Substitutions in an antibody against a Maribacter DUF7668 protein

The target, a DUF7668 domain-containing protein from Maribacter: MIDNDMHQLAYNLNNELLDYINHRNLNKLNSNYGITSAMFEEIEEVINDVGVDLKKVGLKIKGGKLLDIWEFDELNGYGVEVDLITINGERTDLTLITELDKVGEGYKLEYRQLGVM

The starting antibody Fv: VH: QVQLVQSGAEVKKPGASVKVSCKASGYRLTTYVISWVRQAPGQGIEWMGWIRQKDGETNYAQKVQGRVTMTTDRSTSTAYMDLRSLRSDDTAVYYCARSFPLGGKRFPPVGGFHVWGQGTTVTVSS VL: DVVMTQSPLSLPVTLGQPASISCRSSQSLDSSKRPSRLNWFQQRPGQSPRRLIYKTDRVLSGVPDRFSGSGSGTDFTLKISRVEAEDVGFYYCMQNVWTSPTFGGGTKVEIK

Predicted complex (target, then binder):
Amino acid sequence: MIDNDMHQLAYNLNNELLDYINHRNLNKLNSNYGITSAMFEEIEEVINDVGVDLKKVGLKIKGGKLLDIWEFDELNGYGVEVDLITINGERTDLTLITELDKVGEGYKLEYRQLGVM
Amino acid sequence: QVQLVQSGAEVKKPGASVKVSCKASGYRLTTYVISWVRQAPGQGIEWMGWIRQKDGETNYAQKVQGRVTMTTDRSTSTAYMDLRSLRSDDTAVYYCARSFPLGGKRFPPVGGFHVWGQGTTVTVSS
Amino acid sequence: DVVMTQSPLSLPVTLGQPASISCRSSQSLDSSKRPSRLNWFQQRPGQSPRRLIYKTDRVLSGVPDRFSGSGSGTDFTLKISRVEAEDVGFYYCMQNVWTSPTFGGGTKVEIK
Repeated sequence: MIDNDMHQLAYNLNNELLDYINHRNLNKLNSNYGITSAMFEEIEEVINDVGVDLKKVGLKIKGGKLLDIWEFDELNGYGVEVDLITINGERTDLTLITELDKVGEGYKLEYRQLGVM
Repeated sequence: QVQLVQSGAEVKKPGASVKVSCKASGYRLTTYVISWVRQAPGQGIEWMGWIRQKDGETNYAQKVQGRVTMTTDRSTSTAYMDLRSLRSDDTAVYYCARSFPLGGKRFPPVGGFHVWGQGTTVTVSS
Repeated sequence: DVVMTQSPLSLPVTLGQPASISCRSSQSLDSSKRPSRLNWFQQRPGQSPRRLIYKTDRVLSGVPDRFSGSGSGTDFTLKISRVEAEDVGFYYCMQNVWTSPTFGGGTKVEIK
């Protein structure tokens, strides 16, 4: 069962990741999420494919209720999928795919993929 | 703009093999996987499997396991599907489609299917 | 394997009228811990498939707002509120809840 605190944690951490993506914060992307500049270039290509120019407009989560979270069967952690829109409210068809992995008594968000579901 | 361009139509005899190509333009294949599906005349669409360029990992549908090999060539951004021991019921239009693994660690489901190749007709007849 | 069964197989429709296509799965798509993942595709004559809807009711960009999806469990529906000539073709549902996605057999929409 997914409680409200877990849903809120997933939302907050995915917002942090998106903030780093929107501002091209390569240092934080690498140090916090292991996202290299080569990986970020791939992320940018996916974003450009749906007609979004990150240099002009950023991405945000499409309402909190469109965040899907489920507990893994085999591992101690959660899958997270987040639908994205532009900060101006335009549709993108993009989903940010992440995982919450338990680390000690807390959780760490891991980037998996950005793509069109 | 991303495009997937497939090789031309093929006519084969039973027992032969066919290798269909799918060339990507406008993007790298490193993060996405290429799925292969087929559509027999008067039939629905059947998923055959996917391949990831980054590491060559494949996942084949059980029905074609043992008869299919999927490969990629990074230098040309091209994916290949090789179907062996052809039978008349392999007659179909074969499509490649861009997709990606959906969550999970091992054998995840596959999503995407947003960009498709134009299709390659393969006819297997005596 | 999860079998997806569509009805009707053929759907003649008058221009401007609604159309409704059913898709039934052999297993509940809610039984996985993953979100239900029921997709709808359109294939116009002579063209490759085009995805219209993912996760049951989430409509993709560039898809006209006359298209909508609904359903849960084993029963899913694609609706076209007012059919236009360009809507002629085949429609397929697809589940991608498990490792092997499976498609329905298709519904042919045509203008009568």

The site spans a helix bearing Glu42, Glu45 and Asp49, strands exposing Trp70 and Ile97 beside the acidic Asp68, Glu81 and Asp83, nearby loops, and the tail ending at Met117. Antibody residues are labelled heavy or light and numbered sequentially along each chain; all others belong to the target.

Every structure and binding change here is computed, not measured. Each variant is made from the current lead, initially the starting antibody, and replaces it only if predicted to be better.

1. Is it worth changing heavy threonine 31 to lysine and heavy histidine 114 to aspartate? Prediction: probably not; binding is expected to fall. Heavy Thr31 hydrogen-bonds to Glu42, whereas the longer lysine lies against Gln113 instead. Heavy His114 rests on Val116, which aspartate hardly reaches. Either loss could matter.

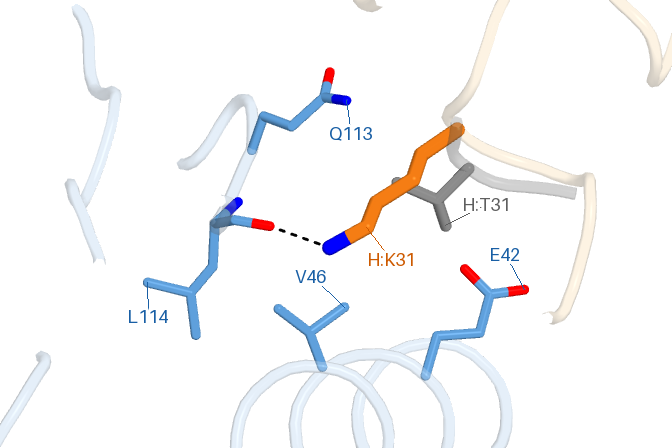
Heavy threonine 31 to lysine near Glu42 and Gln113, with the old side chain gray, the new one orange and target residues blue. In every panel, a dashed line is a polar contact in that particular model; the text follows the consensus of the predictions, so the two can differ.

2. Does changing heavy proline 101 to glutamate and light serine 61 to alanine compromise recognition? Prediction: no, it is about the same. Heavy position 101 only grazes Gln113 either way. Light Ala61 loses serine's side-chain hydrogen bond to Asp93 but keeps the backbone one and touches Arg91, so the hydroxyl looks dispensable.

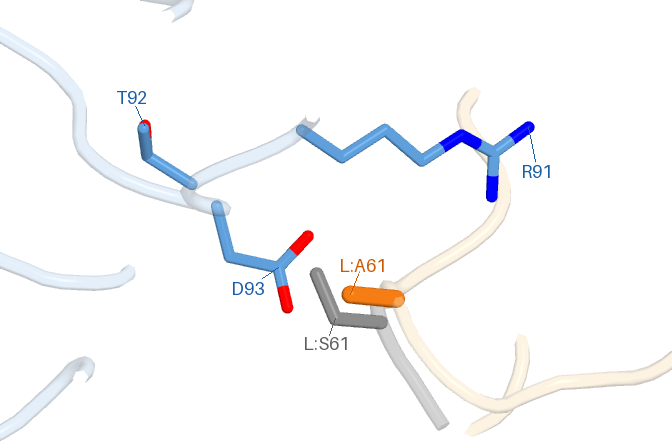
Light serine 61 to alanine, with Arg91 and Asp93.

3. Does changing heavy arginine 28 to threonine and light arginine 37 to tyrosine undermine the current lead? Prediction: no, it builds on it. Light Tyr37 replaces a salt bridge to Glu81 with a hydrogen bond and lays its ring against Glu81 and Met117. Heavy Thr28 gives up salt bridges to Glu41 and Glu45, while heavy Thr30 and Lys54 find Glu45 and Glu42, respectively. The added packing may help, though neither substitution is tested alone. Both carry forward.

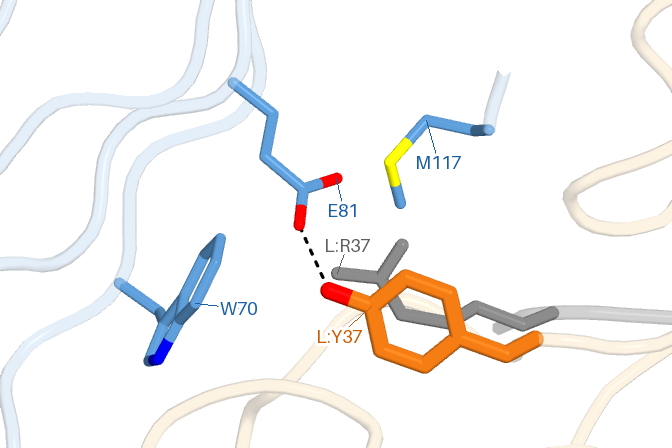
Light arginine 37 to tyrosine, with Trp70, Glu81 and Met117.

4. Will changing heavy glycine 112 to serine and light lysine 55 to valine improve, impair or maintain binding? Prediction: likely impairs it severely. In the current lead, heavy Gly112 bonds backbone to backbone with Met117, and light Lys55 pairs with Asp68 and Glu81. The variant yields no reliable complex, so crowding at the tail and lost charge pairing are only plausible causes.

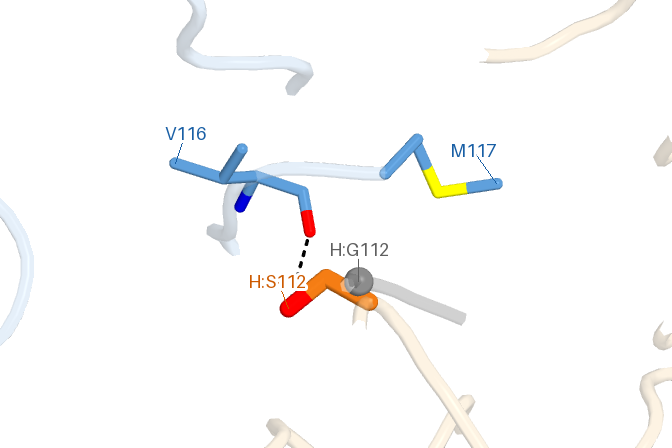
Heavy glycine 112 to serine, with Val116 and Met117.

5. Is there anything to gain from heavy phenylalanine 100 to leucine with light leucine 60 to alanine? Prediction: not for binding; little change is expected. Heavy Leu100 covers Gln113, Gly115 and Val116 as the ring did, suggesting that aromaticity is unnecessary. Light Ala60 retains little of leucine's contact with Asp93.

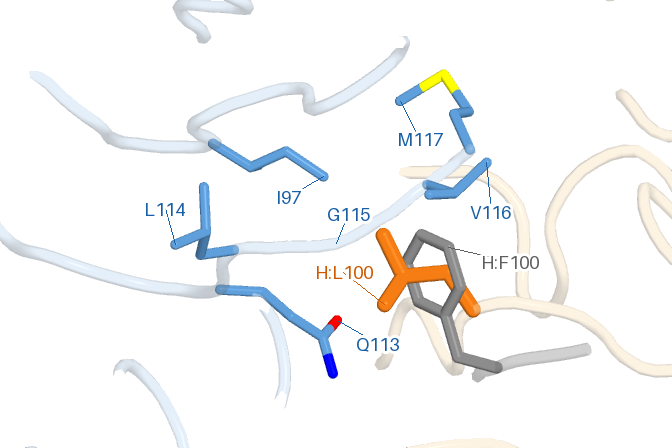
Heavy phenylalanine 100 to leucine, with Gln113, Gly115 and Val116.

6. Does recognition suffer with light arginine 34 to lysine and light tyrosine 37 to asparagine? Prediction: yes, it is compromised. Light Lys34 stays on Trp70 and adds a salt bridge to Glu81. Light Asn37, however, loses tyrosine's hold on Glu81 and only brushes Met117, probably because it is too short.

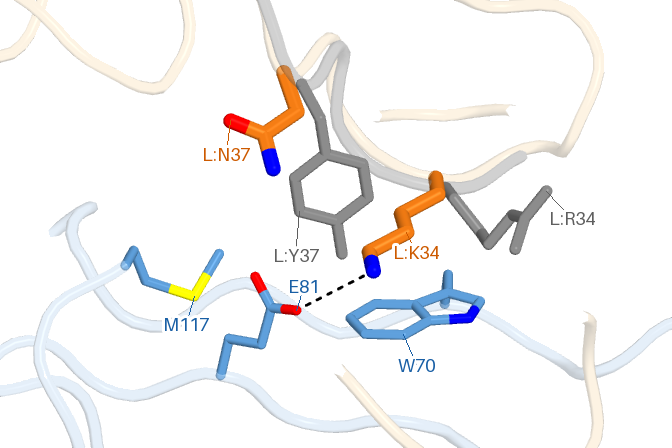
Light tyrosine 37 to asparagine and light arginine 34 to lysine, with Trp70, Glu81 and Met117.

7. Do heavy phenylalanine 100 to isoleucine and heavy arginine 106 to glutamine undercut the current lead? Prediction: no, they improve on it. Heavy Ile100 keeps Gln113 and trades Gly115 and Val116 for the hydrophobic Met117. Heavy Gln106 stays on Phe72, exchanging salt bridges to Glu74, Glu99 and Asp101 for hydrogen bonds to the side chain and backbone of Asp73. Heavy Leu29 also settles against the helix. The credit cannot be divided, and both substitutions carry forward.

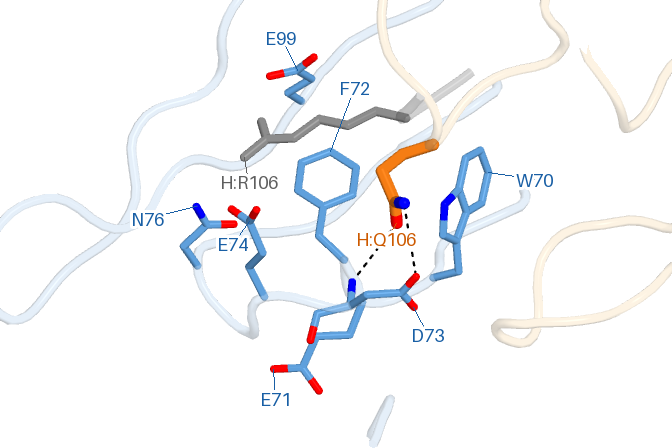
Heavy arginine 106 to glutamine, with Phe72, Asp73, Glu74 and Glu99.

8. How does binding respond to heavy glutamine 106 to arginine with light arginine 34 to glutamine? Prediction: it likely weakens. The restored arginine loses the Asp73 bonds without recovering its earlier salt bridges. Light Gln34 still lies on Trp70, but elsewhere heavy Thr30 and Thr31 let go of Glu42.

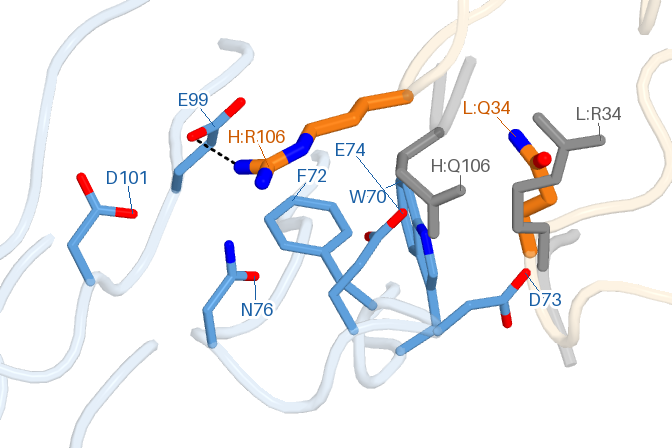
Heavy glutamine 106 to arginine and light arginine 34 to glutamine, with Trp70, Phe72 and Asp73.

9. Are heavy proline 109 to isoleucine and light arginine 34 to glutamine worth making? Prediction: probably not; binding should drop. Heavy Ile109 reaches Met117 where proline had no stable contact, and light Gln34 keeps Trp70. Yet heavy Thr30 and Thr31 again release Glu42. The shared glutamine is a suspect, although its own contacts do not explain the drop.

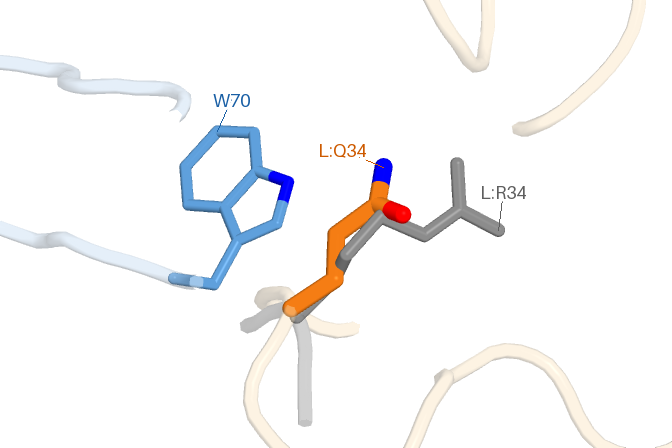
Light arginine 34 to glutamine, with Trp70.

10. Do light tyrosine 54 to tryptophan and light lysine 55 to tyrosine compromise recognition? Prediction: yes, severely. The substitutions remove the hydroxyl that bonds to Asp83 and the charge that pairs with Asp68 and Glu81. No dependable complex emerges, but bulkier, uncharged rings plausibly suit this acidic patch poorly.

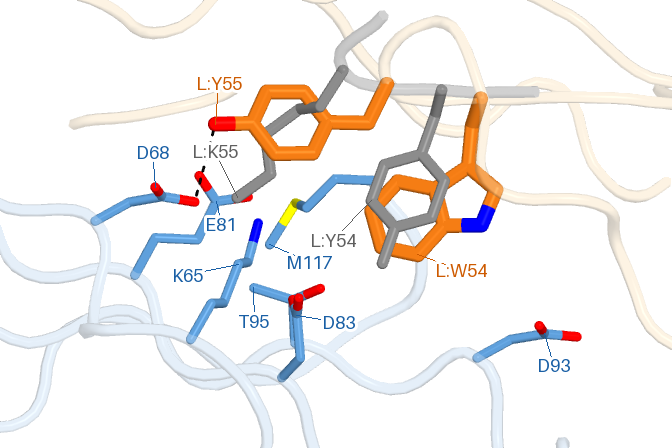
Light tyrosine 54 to tryptophan and light lysine 55 to tyrosine, with Asp68, Glu81 and Asp83.

11. Does changing heavy glycine 103 to leucine and heavy phenylalanine 107 to tryptophan undermine the current lead? Prediction: no, it keeps pace. Heavy Trp107 preserves the packing on Trp70, Gly79, Ile97 and Glu99, adding Phe72 and a hydrogen bond to Glu81. At heavy position 103, the backbone bond moves from Arg112 to Gln113. There seems to be room for bulk, but no reward.

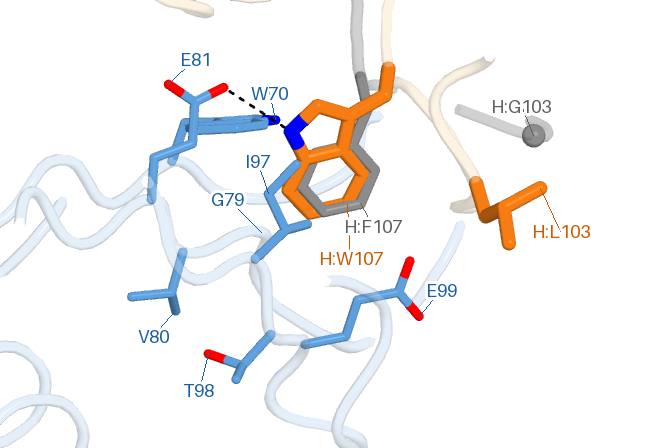
Heavy phenylalanine 107 to tryptophan and heavy glycine 103 to leucine, with Trp70, Glu81, Ile97 and Glu99.

12. Will heavy tyrosine 32 to asparagine with heavy histidine 114 to phenylalanine help, harm or maintain binding? Prediction: likely harms it greatly. Heavy Tyr32 hydrogen-bonds to the Val116 backbone, while the shorter asparagine merely skims Asp49. Neighbouring heavy Thr30 and Thr31 lose Glu42 too. Heavy Phe114 keeps histidine's contact with Val116, making the asparagine the likelier cause.

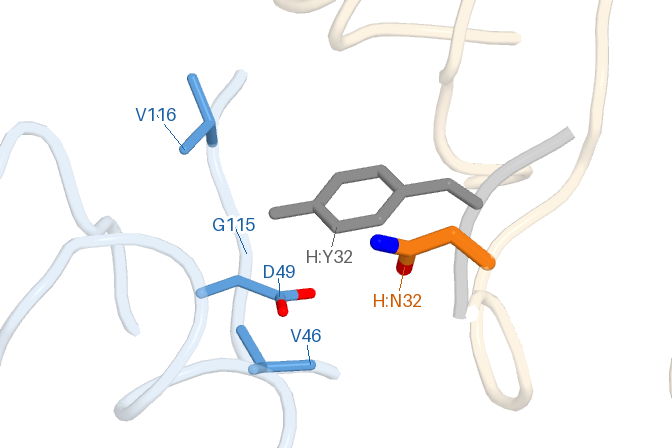
Heavy tyrosine 32 to asparagine, with Asp49 and Val116.

13. Is it worth changing heavy leucine 102 and heavy phenylalanine 107 both to tyrosine? Prediction: not for binding, which should hold steady. Heavy Tyr102 keeps Ile97 and Met117, leaves Gln113 and bonds to the Met117 backbone. Heavy Tyr107 keeps Trp70 but swaps its other partners for Glu81. Gains and losses may cancel.

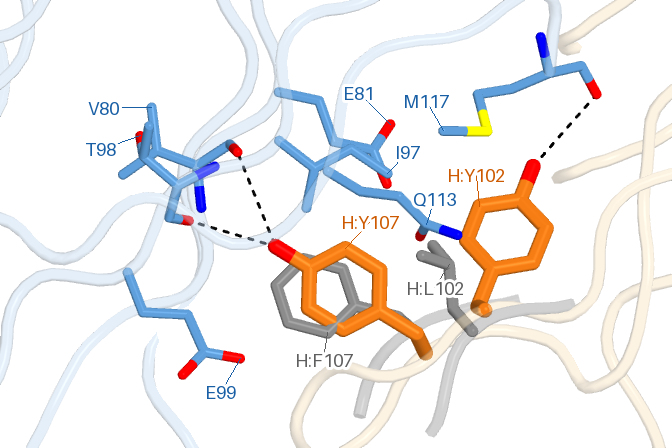
Heavy phenylalanine 107 to tyrosine and heavy leucine 102 to tyrosine, with Glu81, Ile97 and Met117.

14. Is recognition compromised by heavy glycine 103 to alanine with heavy glutamine 106 to leucine? Prediction: no, it is essentially unaffected. Heavy Ala103 shifts the backbone bond from Arg112 to Gln113, and heavy Leu106 loses glutamine's contacts with Phe72 and Asp73. Those contacts appear optional, though a new salt bridge from light Arg34 to Glu81 may compensate.

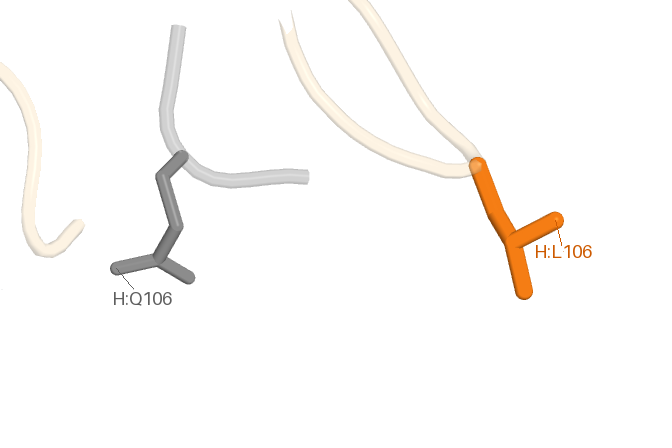
Heavy glutamine 106 to leucine, with the old antibody laid onto the new pose and no target residue close enough to draw.

15. Do light arginine 34 to isoleucine and light proline 35 to leucine undermine the current lead? Prediction: yes, they set it back. Light Leu35 touches Asp68 and Trp70 as proline did, but light Ile34 leaves Trp70. Isoleucine may lack the reach, or losing proline may loosen the loop.

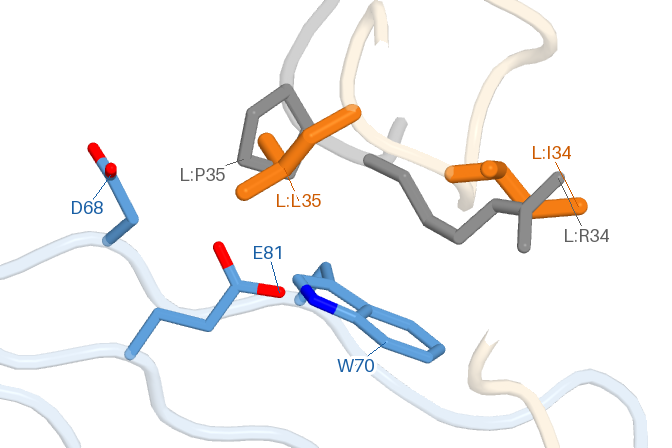
Light proline 35 to leucine and light arginine 34 to isoleucine, with Asp68 and Trp70.

16. What happens to binding with heavy glycine 112 to leucine and light serine 32 to threonine? Prediction: it likely falls sharply. Heavy Leu112 loses the backbone bond to Met117, and light Thr32 loses serine's bond to Asp73. Heavy Thr31 and Tyr32 also give up hydrogen bonds. Together with variant 4, this suggests that heavy position 112 has little room for a side chain.

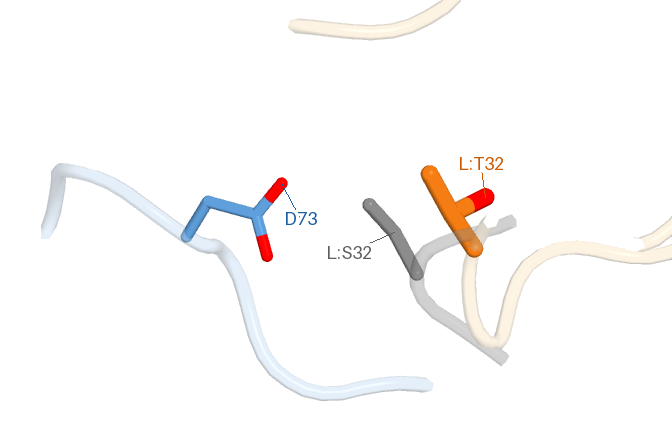
Light serine 32 to threonine, with Asp73.

17. Are heavy arginine 98 to asparagine and light tyrosine 37 to aspartate worthwhile? Prediction: probably not; a large loss of binding is expected. Heavy Asn98 cannot replace arginine's salt bridge to Asp49. Light Asp37 drops tyrosine's hydrogen bond and packing with Glu81 and brings a negative charge toward an acidic surface, which is probably unfavorable.

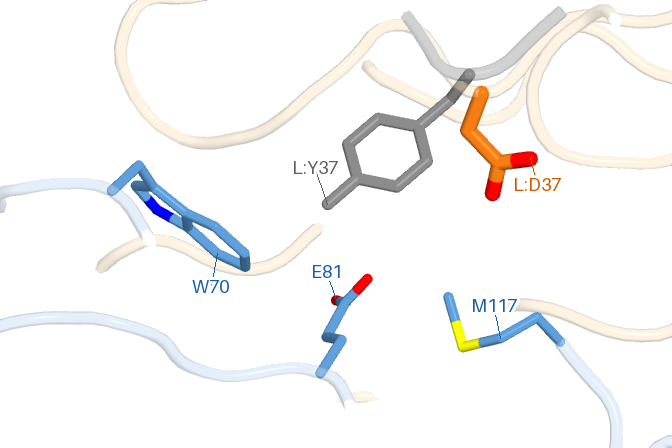
Light tyrosine 37 to aspartate, with Trp70, Glu81 and Met117.

The best design is variant 7, with heavy Thr28, Ile100 and Gln106 and light Tyr37. Its modelled interface is confident, and it is predicted to bind far better than the start.

Its sequence: VH: QVQLVQSGAEVKKPGASVKVSCKASGYTLTTYVISWVRQAPGQGIEWMGWIRQKDGETNYAQKVQGRVTMTTDRSTSTAYMDLRSLRSDDTAVYYCARSIPLGGKQFPPVGGFHVWGQGTTVTVSS VL: DVVMTQSPLSLPVTLGQPASISCRSSQSLDSSKRPSYLNWFQQRPGQSPRRLIYKTDRVLSGVPDRFSGSGSGTDFTLKISRVEAEDVGFYYCMQNVWTSPTFGGGTKVEIK

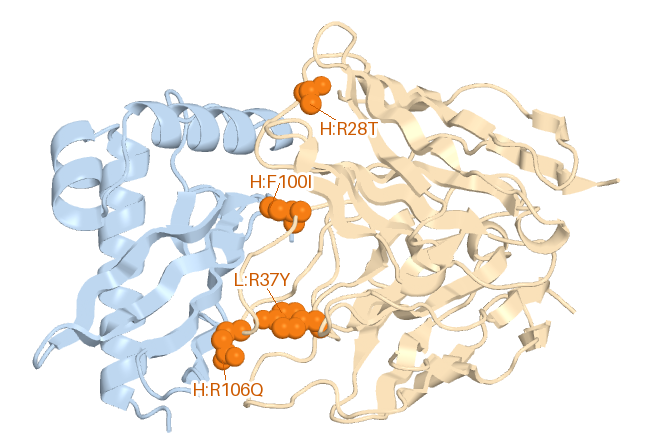
The final complex, with the target pale blue, the antibody pale orange and side chains that differ from the start as orange spheres.

What does this target want? Substitutions come in pairs, so each preference is an inference. The predictions favor positive charge at specific sites: heavy Arg98 against Asp49, and light Lys55 against Asp68 and Glu81. Light Arg58, never varied, adds salt bridges to Asp68 and Asp83. Acidity alone does not call for arginine, since both improvements remove it.

The favored hydrogen bonds run from heavy Thr31 to Glu42, heavy Tyr32 to Val116, light Tyr37 to Glu81 and light Tyr54 to Asp83. The tail suits hydrophobic heavy Ile100 and Leu102, with heavy Gly112 allowing a close backbone approach to Met117. Around Trp70, any of the aromatic rings tried at heavy position 107 serves, and every variant replacing light Arg34 fares worse.

The predictions argue against enlarging heavy Gly112, neutralizing heavy Arg98 or light Lys55, and swapping heavy Tyr32 or light Tyr37 for short polar or acidic residues. Heavy positions 101 and 103 and light positions 60 and 61 appear more forgiving.